The binder covers a patch of loops and short stretches of strand, rich in proline and histidine, on a cupin type-2 domain-containing protein from Bacillota. It is a 72-residue minibinder that meets this surface with its second and third helices.

Target sequence: MHPYQFPYHLPSPYSAGRFHGSGYAGAFRTPGTEERIVLRDYGQKPFASNINEAAKQNKTFRTALWTGRHLQVTLMSLNPGEDIGLEMHPHVDQFLRVELGRGIVQMGPSKHHLPFRRNVYDDTAIVVPAGTWHNLTNTGNTPLKLYSIYAPPNHPFGTVHRTKADALAAEGHRAHDRYF

Starting design: DPEEEEPTPEQLEQLAAIAEEMLDILDAMAAGGMNEEVEEEFEEILWDLMMAMTPAAREVFMEILEAKKAAR

The predicted pose of the binder on its target:
């Protein structure tokens, strides 16, 4: 009786011009996944990154990470007690995901009537339909790290708001309406 | 900007009539006693109704609804 032995033919880096044995993204991440990511807008080009690490690394109120034709990814960090600001996007759906921390999300059809209320924490997904008033507040004692996806894009390519005050100033210059 | 138009007098009259109807619905739903299930069902109906309005109309509607609710 003989055992089955199939040779697994994998190209070697020396003979096939393909390389094997490099780090897996375990995977799909190279060794040193703790390496810092240069935070800038990589939009319109193919992009892959660990968004959990990018969100945790981000120290700004808002940084655009990838702005395309149809969606925009931003990173946000909220100080303890800080909120993103009550706002409504009439033509934009927004997805948010908490990467680290705790908060409360409030949503409603009116800025004065926000009946949807939920505590949120790591790995919580939040979906804000277009036309919905919403806010997210950091209820923890450490920075709340999250990312947001707007569809379509909501901020200029390459937006960085170092603080909430910077974000409010930018919206005031662009807005004819104080409901952002 | 035209997207932030205030309701016309005719639209205000319509919003007031709708507010009365919503409160009548709430009263009927709460006939057996107000509870969490009644409140949640009412909020769901109210949400769907308001999302059919313009953003400006929703704000005015809420003011009318709250005023009428307090008067009952």
């Amino acid at each position: 009786m003989h055992p089955y032995q199939f040779p697994y033919h994998l190209p070697s880096p020396y003979s096939a011009g393909r390389f094997h044995g490099s780090g897996y993204a375990g995977a799909f991440r190279t060794p040193g996944t703790e390496e810092r990511i240069v935070l800038r807008d990589y939009g319109q080009k193919p992009f892959a990154s660990n968004i959990n690490e990018a969100a945790k690394q981000n120290k700004t109120f808002r940084t655009a990470l990838w702005t395309g034709r149809h969606l925009q990814v931003t990173l946000m960090s909220l100080n303890p007690g800080e909120d993103i600001g009550l706002e409504m996007h009439p033509h934009v759906d927004q997805f948010l995901r908490v990467e680290l921390g705790r908060g409360i999300v409030q949503m409603g059809p009116s800025k004065h009537h926000l009946p949807f209320r939920r505590n949120v924490y790591d790995d919580t997904a939040i979906v804000v339909p277009a036309g919905t008033w919403h806010n997210l507040t950091n209820t923890g004692n450490t920075p709340l790290k999250l990312y947001s996806i707007y569809a379509p894009p909501n901020h200029p390519f390459g937006t960085v708001h170092r603080t909430k005050a910077d974000a409010l100033a930018a919206e005031g210059h662009r807005a004819h309406d104080r409901y952002f | 900007d035209p997207e932030e138009e205030e309701p016309t007098p005719e639209q205000l009259e319509q919003l007031a009539a709708i507010a009365e109807e919503m409160l009548d619905i709430l009263d009927a739903m709460a006939a057996g006693g107000m509870n969490e299930e009644v409140e949640e069902e009412f909020e769901e109906i109210l949400w769907d109704l308001m999302m059919a309005m313009t953003p400006a109309a929703r704000e005015v509607f809420m003011e009318i609804l709250e005023a009428k609710k307090a008067a009952r």

All structures here are computed, and every effect on binding is a prediction drawn from them rather than a measurement. Each mutant is compared with the parent, the best design so far, and mutations are always in the binder.

## Mutant 1: E43W+R58Y

Glu43, on helix 2, hydrogen-bonds to target His113 and rests against Pro115. Arg58, on helix 3, lies on target Pro109 and hydrogen-bonds to the backbone of Pro109 and Gly131. The pair is predicted to diminish binding sharply. No reliable bound arrangement emerges. The aromatic rings probably cannot reproduce those hydrogen bonds, though either mutation could be responsible.

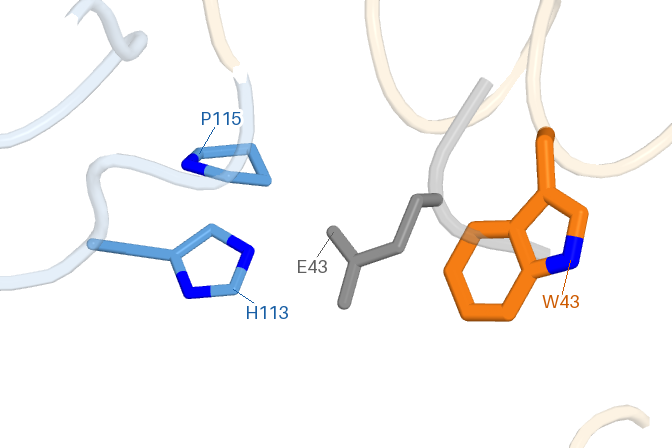
E43W laid onto the parent's pose near target His113 and Pro115, with the old side chain gray, the new one orange and target residues blue. In every panel, a dashed line is a polar contact in that particular model; the text follows the consensus of the predictions, so the two can differ.

## Mutant 2: E4M+E59T

Glu4, in the binder's N-terminal loop, grazes target Tyr179. Glu59, on helix 3, hydrogen-bonds to target Ser110, His112 and the Lys111 backbone. This mutant is expected to be a much weaker binder, and its placement is uncertain. Threonine, short and uncharged, is the likelier cause, since it would struggle to reach those partners.

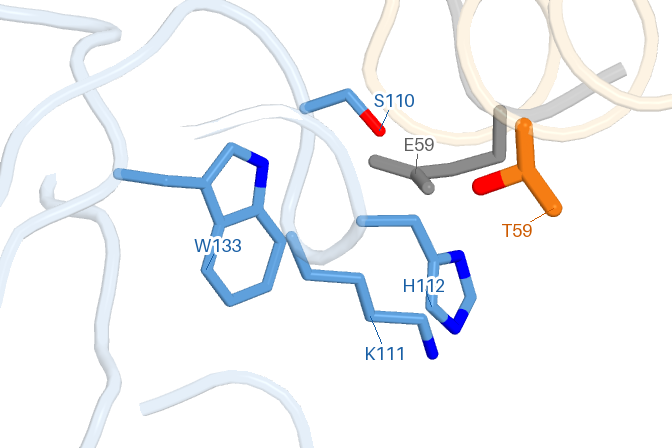
E59T overlaid on the parent's pose, with target Ser110, Lys111, His112 and Trp133.

## Mutant 3: M51L

Met51, on helix 2, nestles against target Pro109 and Gly131. Leucine comes out far behind in the prediction, with no dependable docking geometry. Hydrophobicity alone seems insufficient: a branched side chain may not fit where slender, flexible methionine does.

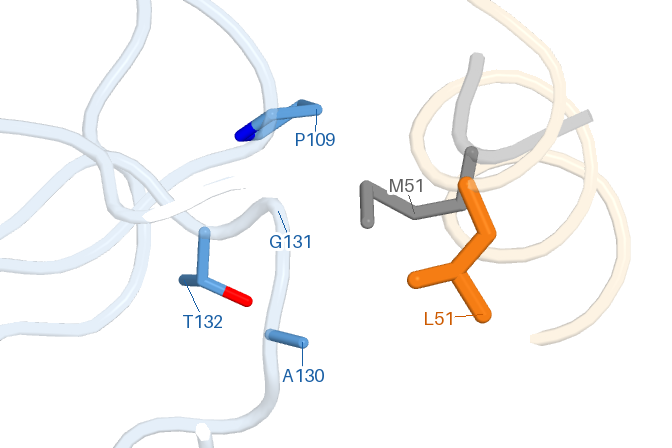
M51L on the parent's pose, beside target Pro109, Ala130, Gly131 and Thr132.

## Mutant 4: P2E+E44D

Neither Pro2, in the N-terminal loop, nor Glu44, on helix 2, keeps a lasting contact with the target. Predicted binding is essentially unchanged, and the parent stays. The replacements also remain unengaged, which probably explains the tolerance.

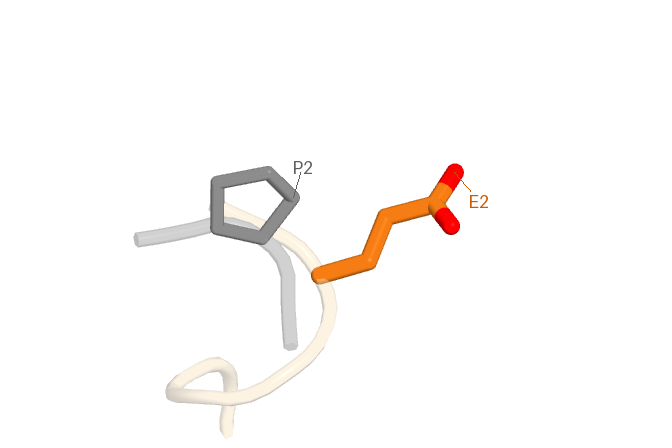
P2E, with no target residue near enough to draw.

## Mutant 5: E4S+M50L

Glu4 only brushes target Tyr179, while Met50, on helix 2, leans on target Pro109. The mutant is expected to be a weaker binder. Its contacts cannot be assigned with confidence. Leucine may cover the proline ring less well, although E4S could contribute.

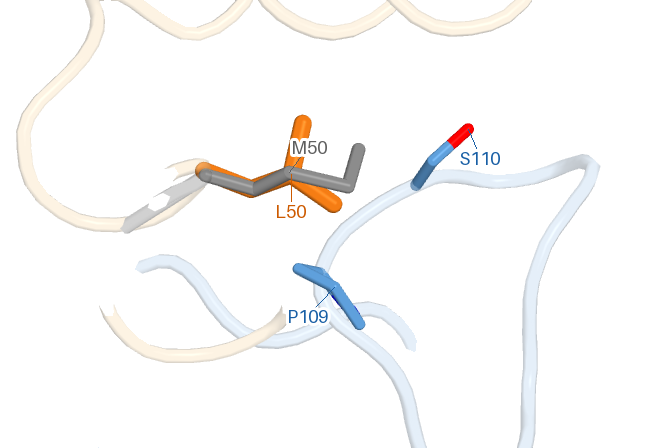
M50L beside target Pro109 and Ser110.

## Mutant 6: P55S

Pro55, early in helix 3, touches target Met88. Serine is predicted to diminish binding, and the modelled complex becomes uncertain. A small polar side chain plausibly gives up both the nonpolar contact and the rigidity that proline lends the start of a helix.

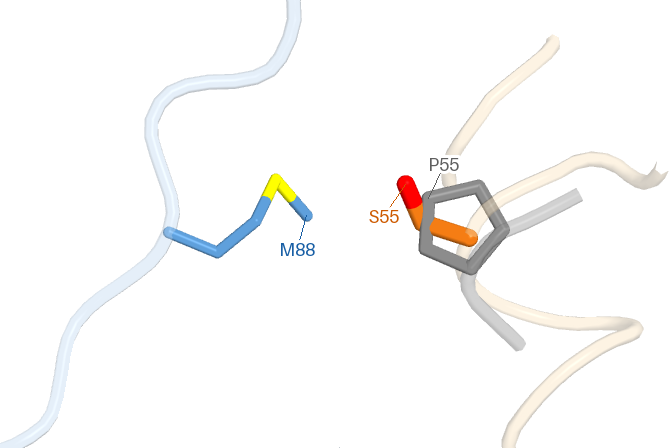
P55S next to target Met88.

## Mutant 7: M51L+M62V

Met51 contacts target Pro109 and Gly131, and Met62, on helix 3, lies against target His113. The combination falls far behind in the prediction and finds no convincing position on the target. M51L alone already carries a large penalty, so little can be inferred about valine.

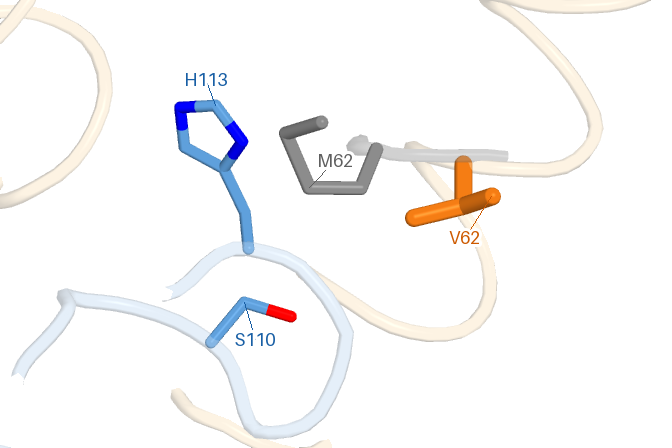
M62V superimposed on the parent's pose, with target Ser110 and His113.

## Mutant 8: E4P+R58M

Glu4 skims target Tyr179, whereas Arg58 bonds to the target backbone at Pro109 and Gly131. A much weaker binder is expected. The model offers no trustworthy contacts. Methionine keeps a long nonpolar stem but cannot donate hydrogen bonds, so losing arginine's guanidinium group is the likely problem.

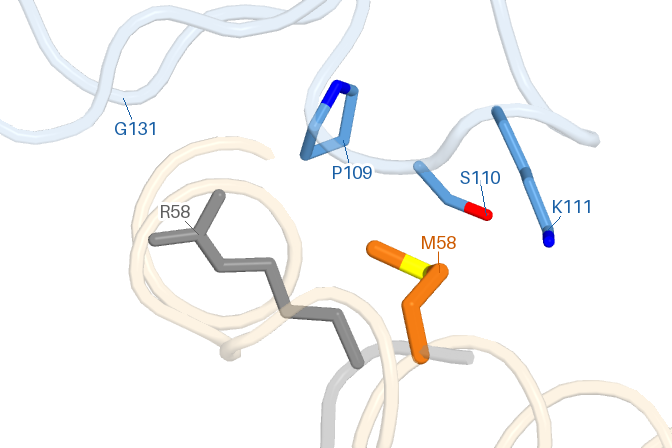
R58M placed on the parent's pose, among target Pro109, Ser110, Lys111 and Gly131.

## Mutant 9: M51Q

Glutamine replaces the methionine that sits against target Pro109 and Gly131. The mutation is predicted to diminish binding greatly, leaving the binding mode unresolved. Glutamine is similar in length but polar. Taken with leucine, it suggests that this spot needs both methionine's shape and its nonpolar character.

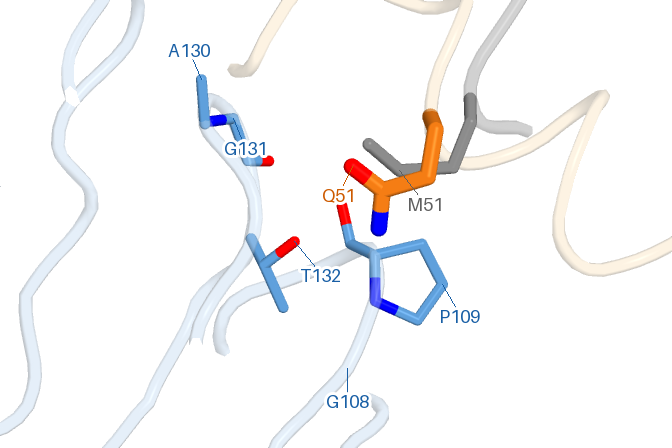
M51Q mapped onto the parent's pose, near target Gly108, Pro109, Gly131 and Thr132.

## Mutant 10: R58G+E66K

Arg58 engages target Pro109 and Gly131, while Glu66, further along helix 3, has no regular target partner. The mutant comes out far behind in the prediction, without a well-defined complex. Glycine removes the whole side chain and may loosen the helix, making it a likelier cause than the charge reversal.

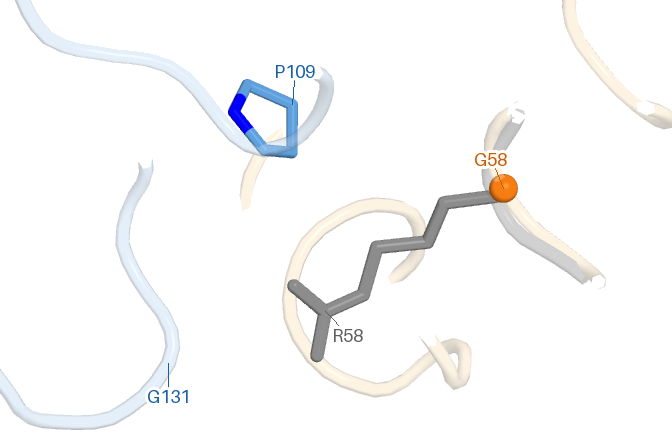
R58G on the parent's pose, with target Pro109 and Gly131.

## Mutant 11: M62Y

Met62 rests on target His113. Tyrosine is predicted to boost binding, and this mutant becomes the parent. Tyr62 lies against both target His112 and His113 and hydrogen-bonds to His113. A ring bearing a hydroxyl appears to suit the histidine pair, outweighing the loss of packing between binder Glu43 and target Pro115, and between binder Leu46 and target His113.

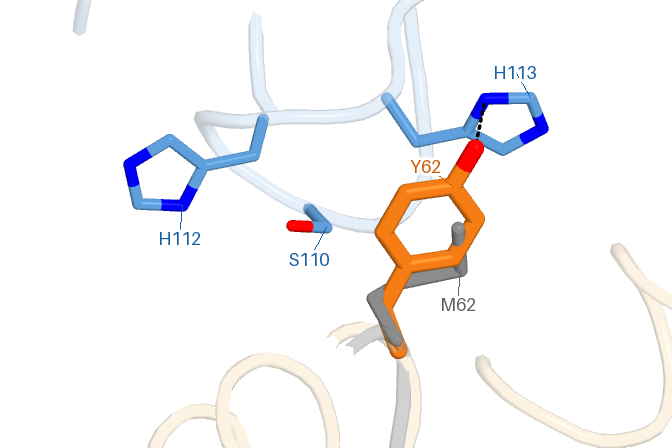
M62Y beside target Ser110, His112 and His113.

## Mutant 12: E3S+Y62Q

Glu3, in the N-terminal loop, makes no persistent target contact, and Tyr62 covers target His112 and His113. This mutant is expected to be a far weaker binder than the new parent. Where it would sit is unclear. Glutamine can hydrogen-bond but has no ring, which suggests that tyrosine's broad face matters, although E3S is not tested separately.

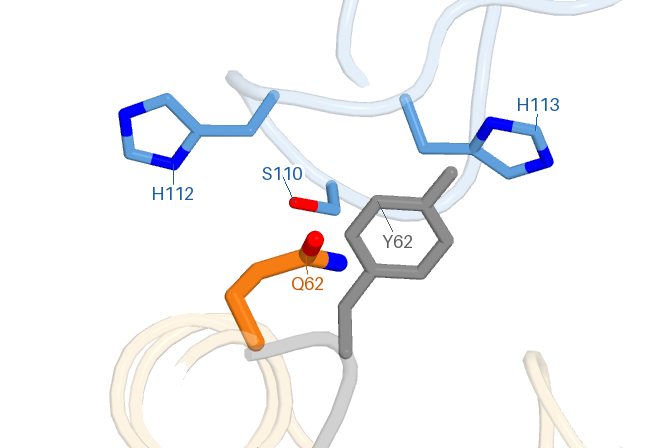
Y62Q overlaid on the parent's pose, near target Ser110, His112 and His113.

## Mutant 13: E43R+E59R

In this parent, Glu43 hydrogen-bonds to target His113, and Glu59 to target Ser110, His112, Trp133 and the Lys111 backbone. Reversing both charges is predicted to diminish binding severely. No credible interface is modelled. Arginine's side chain cannot replace a hydrogen-bond acceptor and may be repelled by target Lys111, but each mutation's share is unknown.

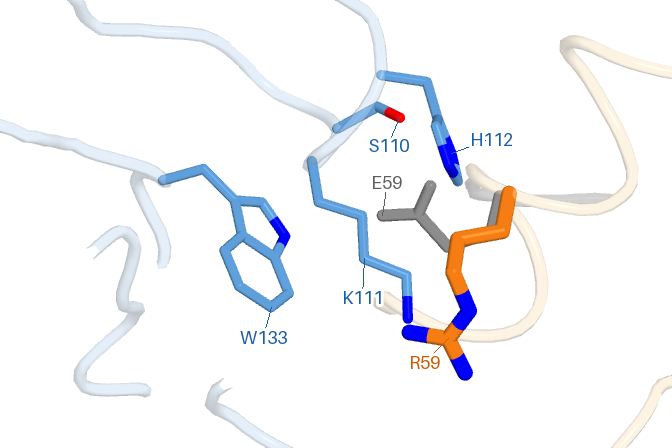
E59R laid onto the parent's pose, with target Ser110, Lys111, His112 and Trp133.

## Mutant 14: E3A+E4F

Neither loop glutamate holds a stable target contact in this parent. The mutant comes out ahead in the prediction, and both mutations are carried forward. Ala3 and Phe4 settle on target Pro90, and Phe4 also reaches target Arg178. Binder Asp1 gains a hydrogen bond to target His91, while binder Glu59 loses its bond to target His112. The less polar N-terminus seems to extend the interface, though neither mutation can be credited alone.

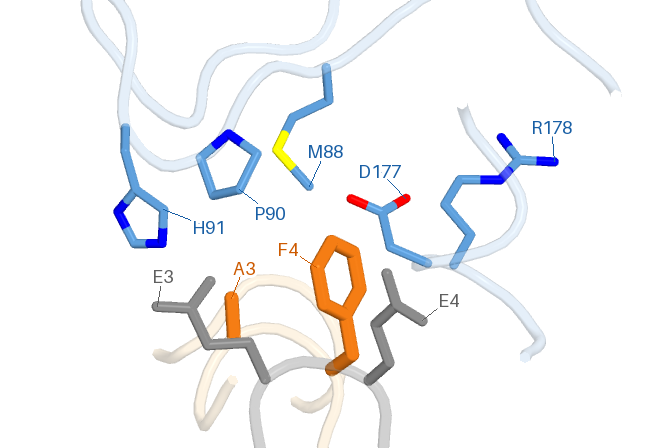
E3A+E4F with target Met88, Pro90, His91, Asp177 and Arg178.

## Mutant 15: L49V

Leu49, on helix 2, has no consistent contact with the target. Valine comes out about level in the prediction, so the parent is retained. It finds no target partner either, and the smaller side chain appears to be tolerated.

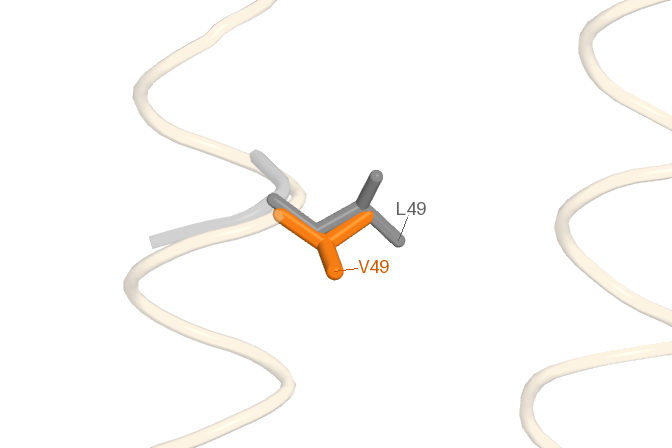
L49V, with no target residue within drawing range.

## Mutant 16: L26R+R58Q

Leu26, on helix 1, does not engage the target steadily, while Arg58 bonds to the target backbone at Pro109 and Gly131. The pair is expected to make a much weaker binder, with no settled placement. Glutamine is probably too short to bridge both backbone sites, and Arg26 might also disturb the binder's fold.

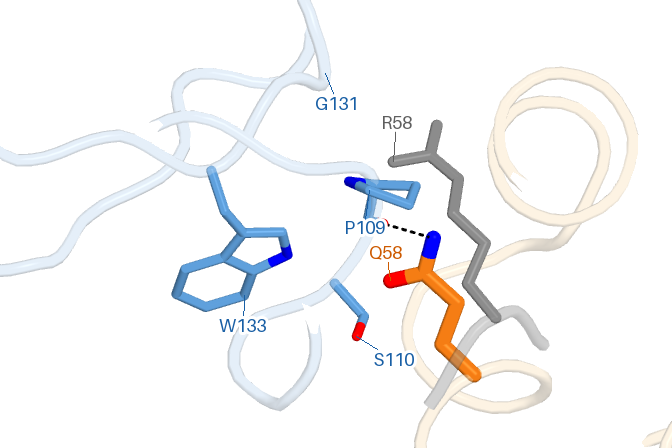
R58Q near target Pro109, Ser110, Gly131 and Trp133.

## Mutant 17: L49V+L65Y

Leu49 on helix 2 and Leu65 on helix 3 both lack sustained target contacts. Together the mutations are predicted to boost binding, and both are kept. Neither new residue gains a target partner, so the contacts do not explain the result. L49V alone is neutral, which points to Tyr65, either by itself or in combination with Val49.

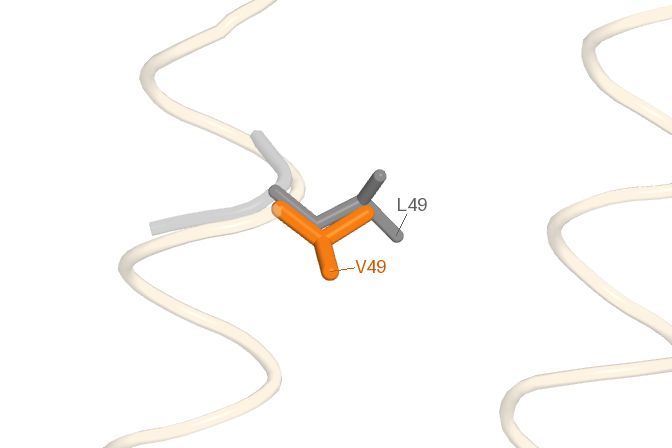
L49V in the double mutant, with no target residue close enough to show.

## The overall best

Mutant 17 is the best of the series and comes out far ahead of the starting design in the prediction. It carries E3A+E4F+L49V+M62Y+L65Y, and its interface is modelled with confidence.

Final design: DPAFEEPTPEQLEQLAAIAEEMLDILDAMAAGGMNEEVEEEFEEILWDVMMAMTPAAREVFYEIYEAKKAAR

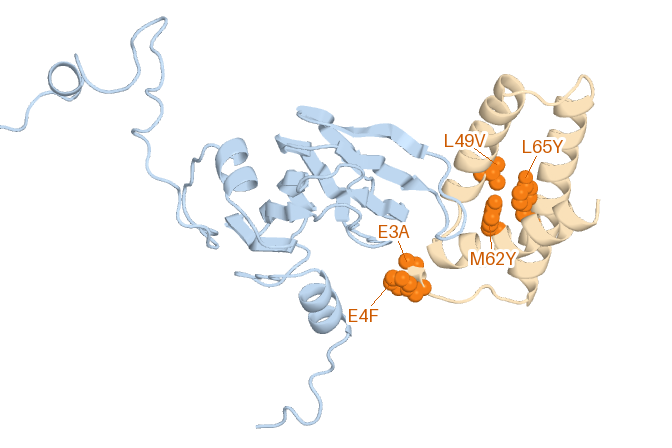
The whole final complex, with the target pale blue, the binder pale orange and side chains that differ from the start as orange spheres.

## What this target wants

The predictions favor nonpolar cover around target Pro109, supplied by binder Trp47, Met50 and Met51. Trp47 is never varied, but it also spans target Met107, Gly108, Pro115, Phe116 and Thr132. At binder position 51, methionine is strongly preferred to leucine or glutamine, and at position 55 proline suits target Met88 better than serine.

Around this center, they favor specific polar partners: binder Arg58 for the target backbone at Pro109 and Gly131, binder Glu59 for target Ser110, Trp133 and the Lys111 backbone, and binder Glu43 for target His113. Every mutant that alters one of these falls far behind, though each carries two mutations.

Tyrosine at binder position 62 suits target His112 and His113, and nonpolar residues at binder positions 3 and 4 suit target Pro90. Binder Tyr65 with Val49 is also favored, for reasons the contacts leave open. The predictions argue against shortening the charged interface residues or reversing their charge, putting branched or polar side chains at position 51, and giving up the ring at position 62.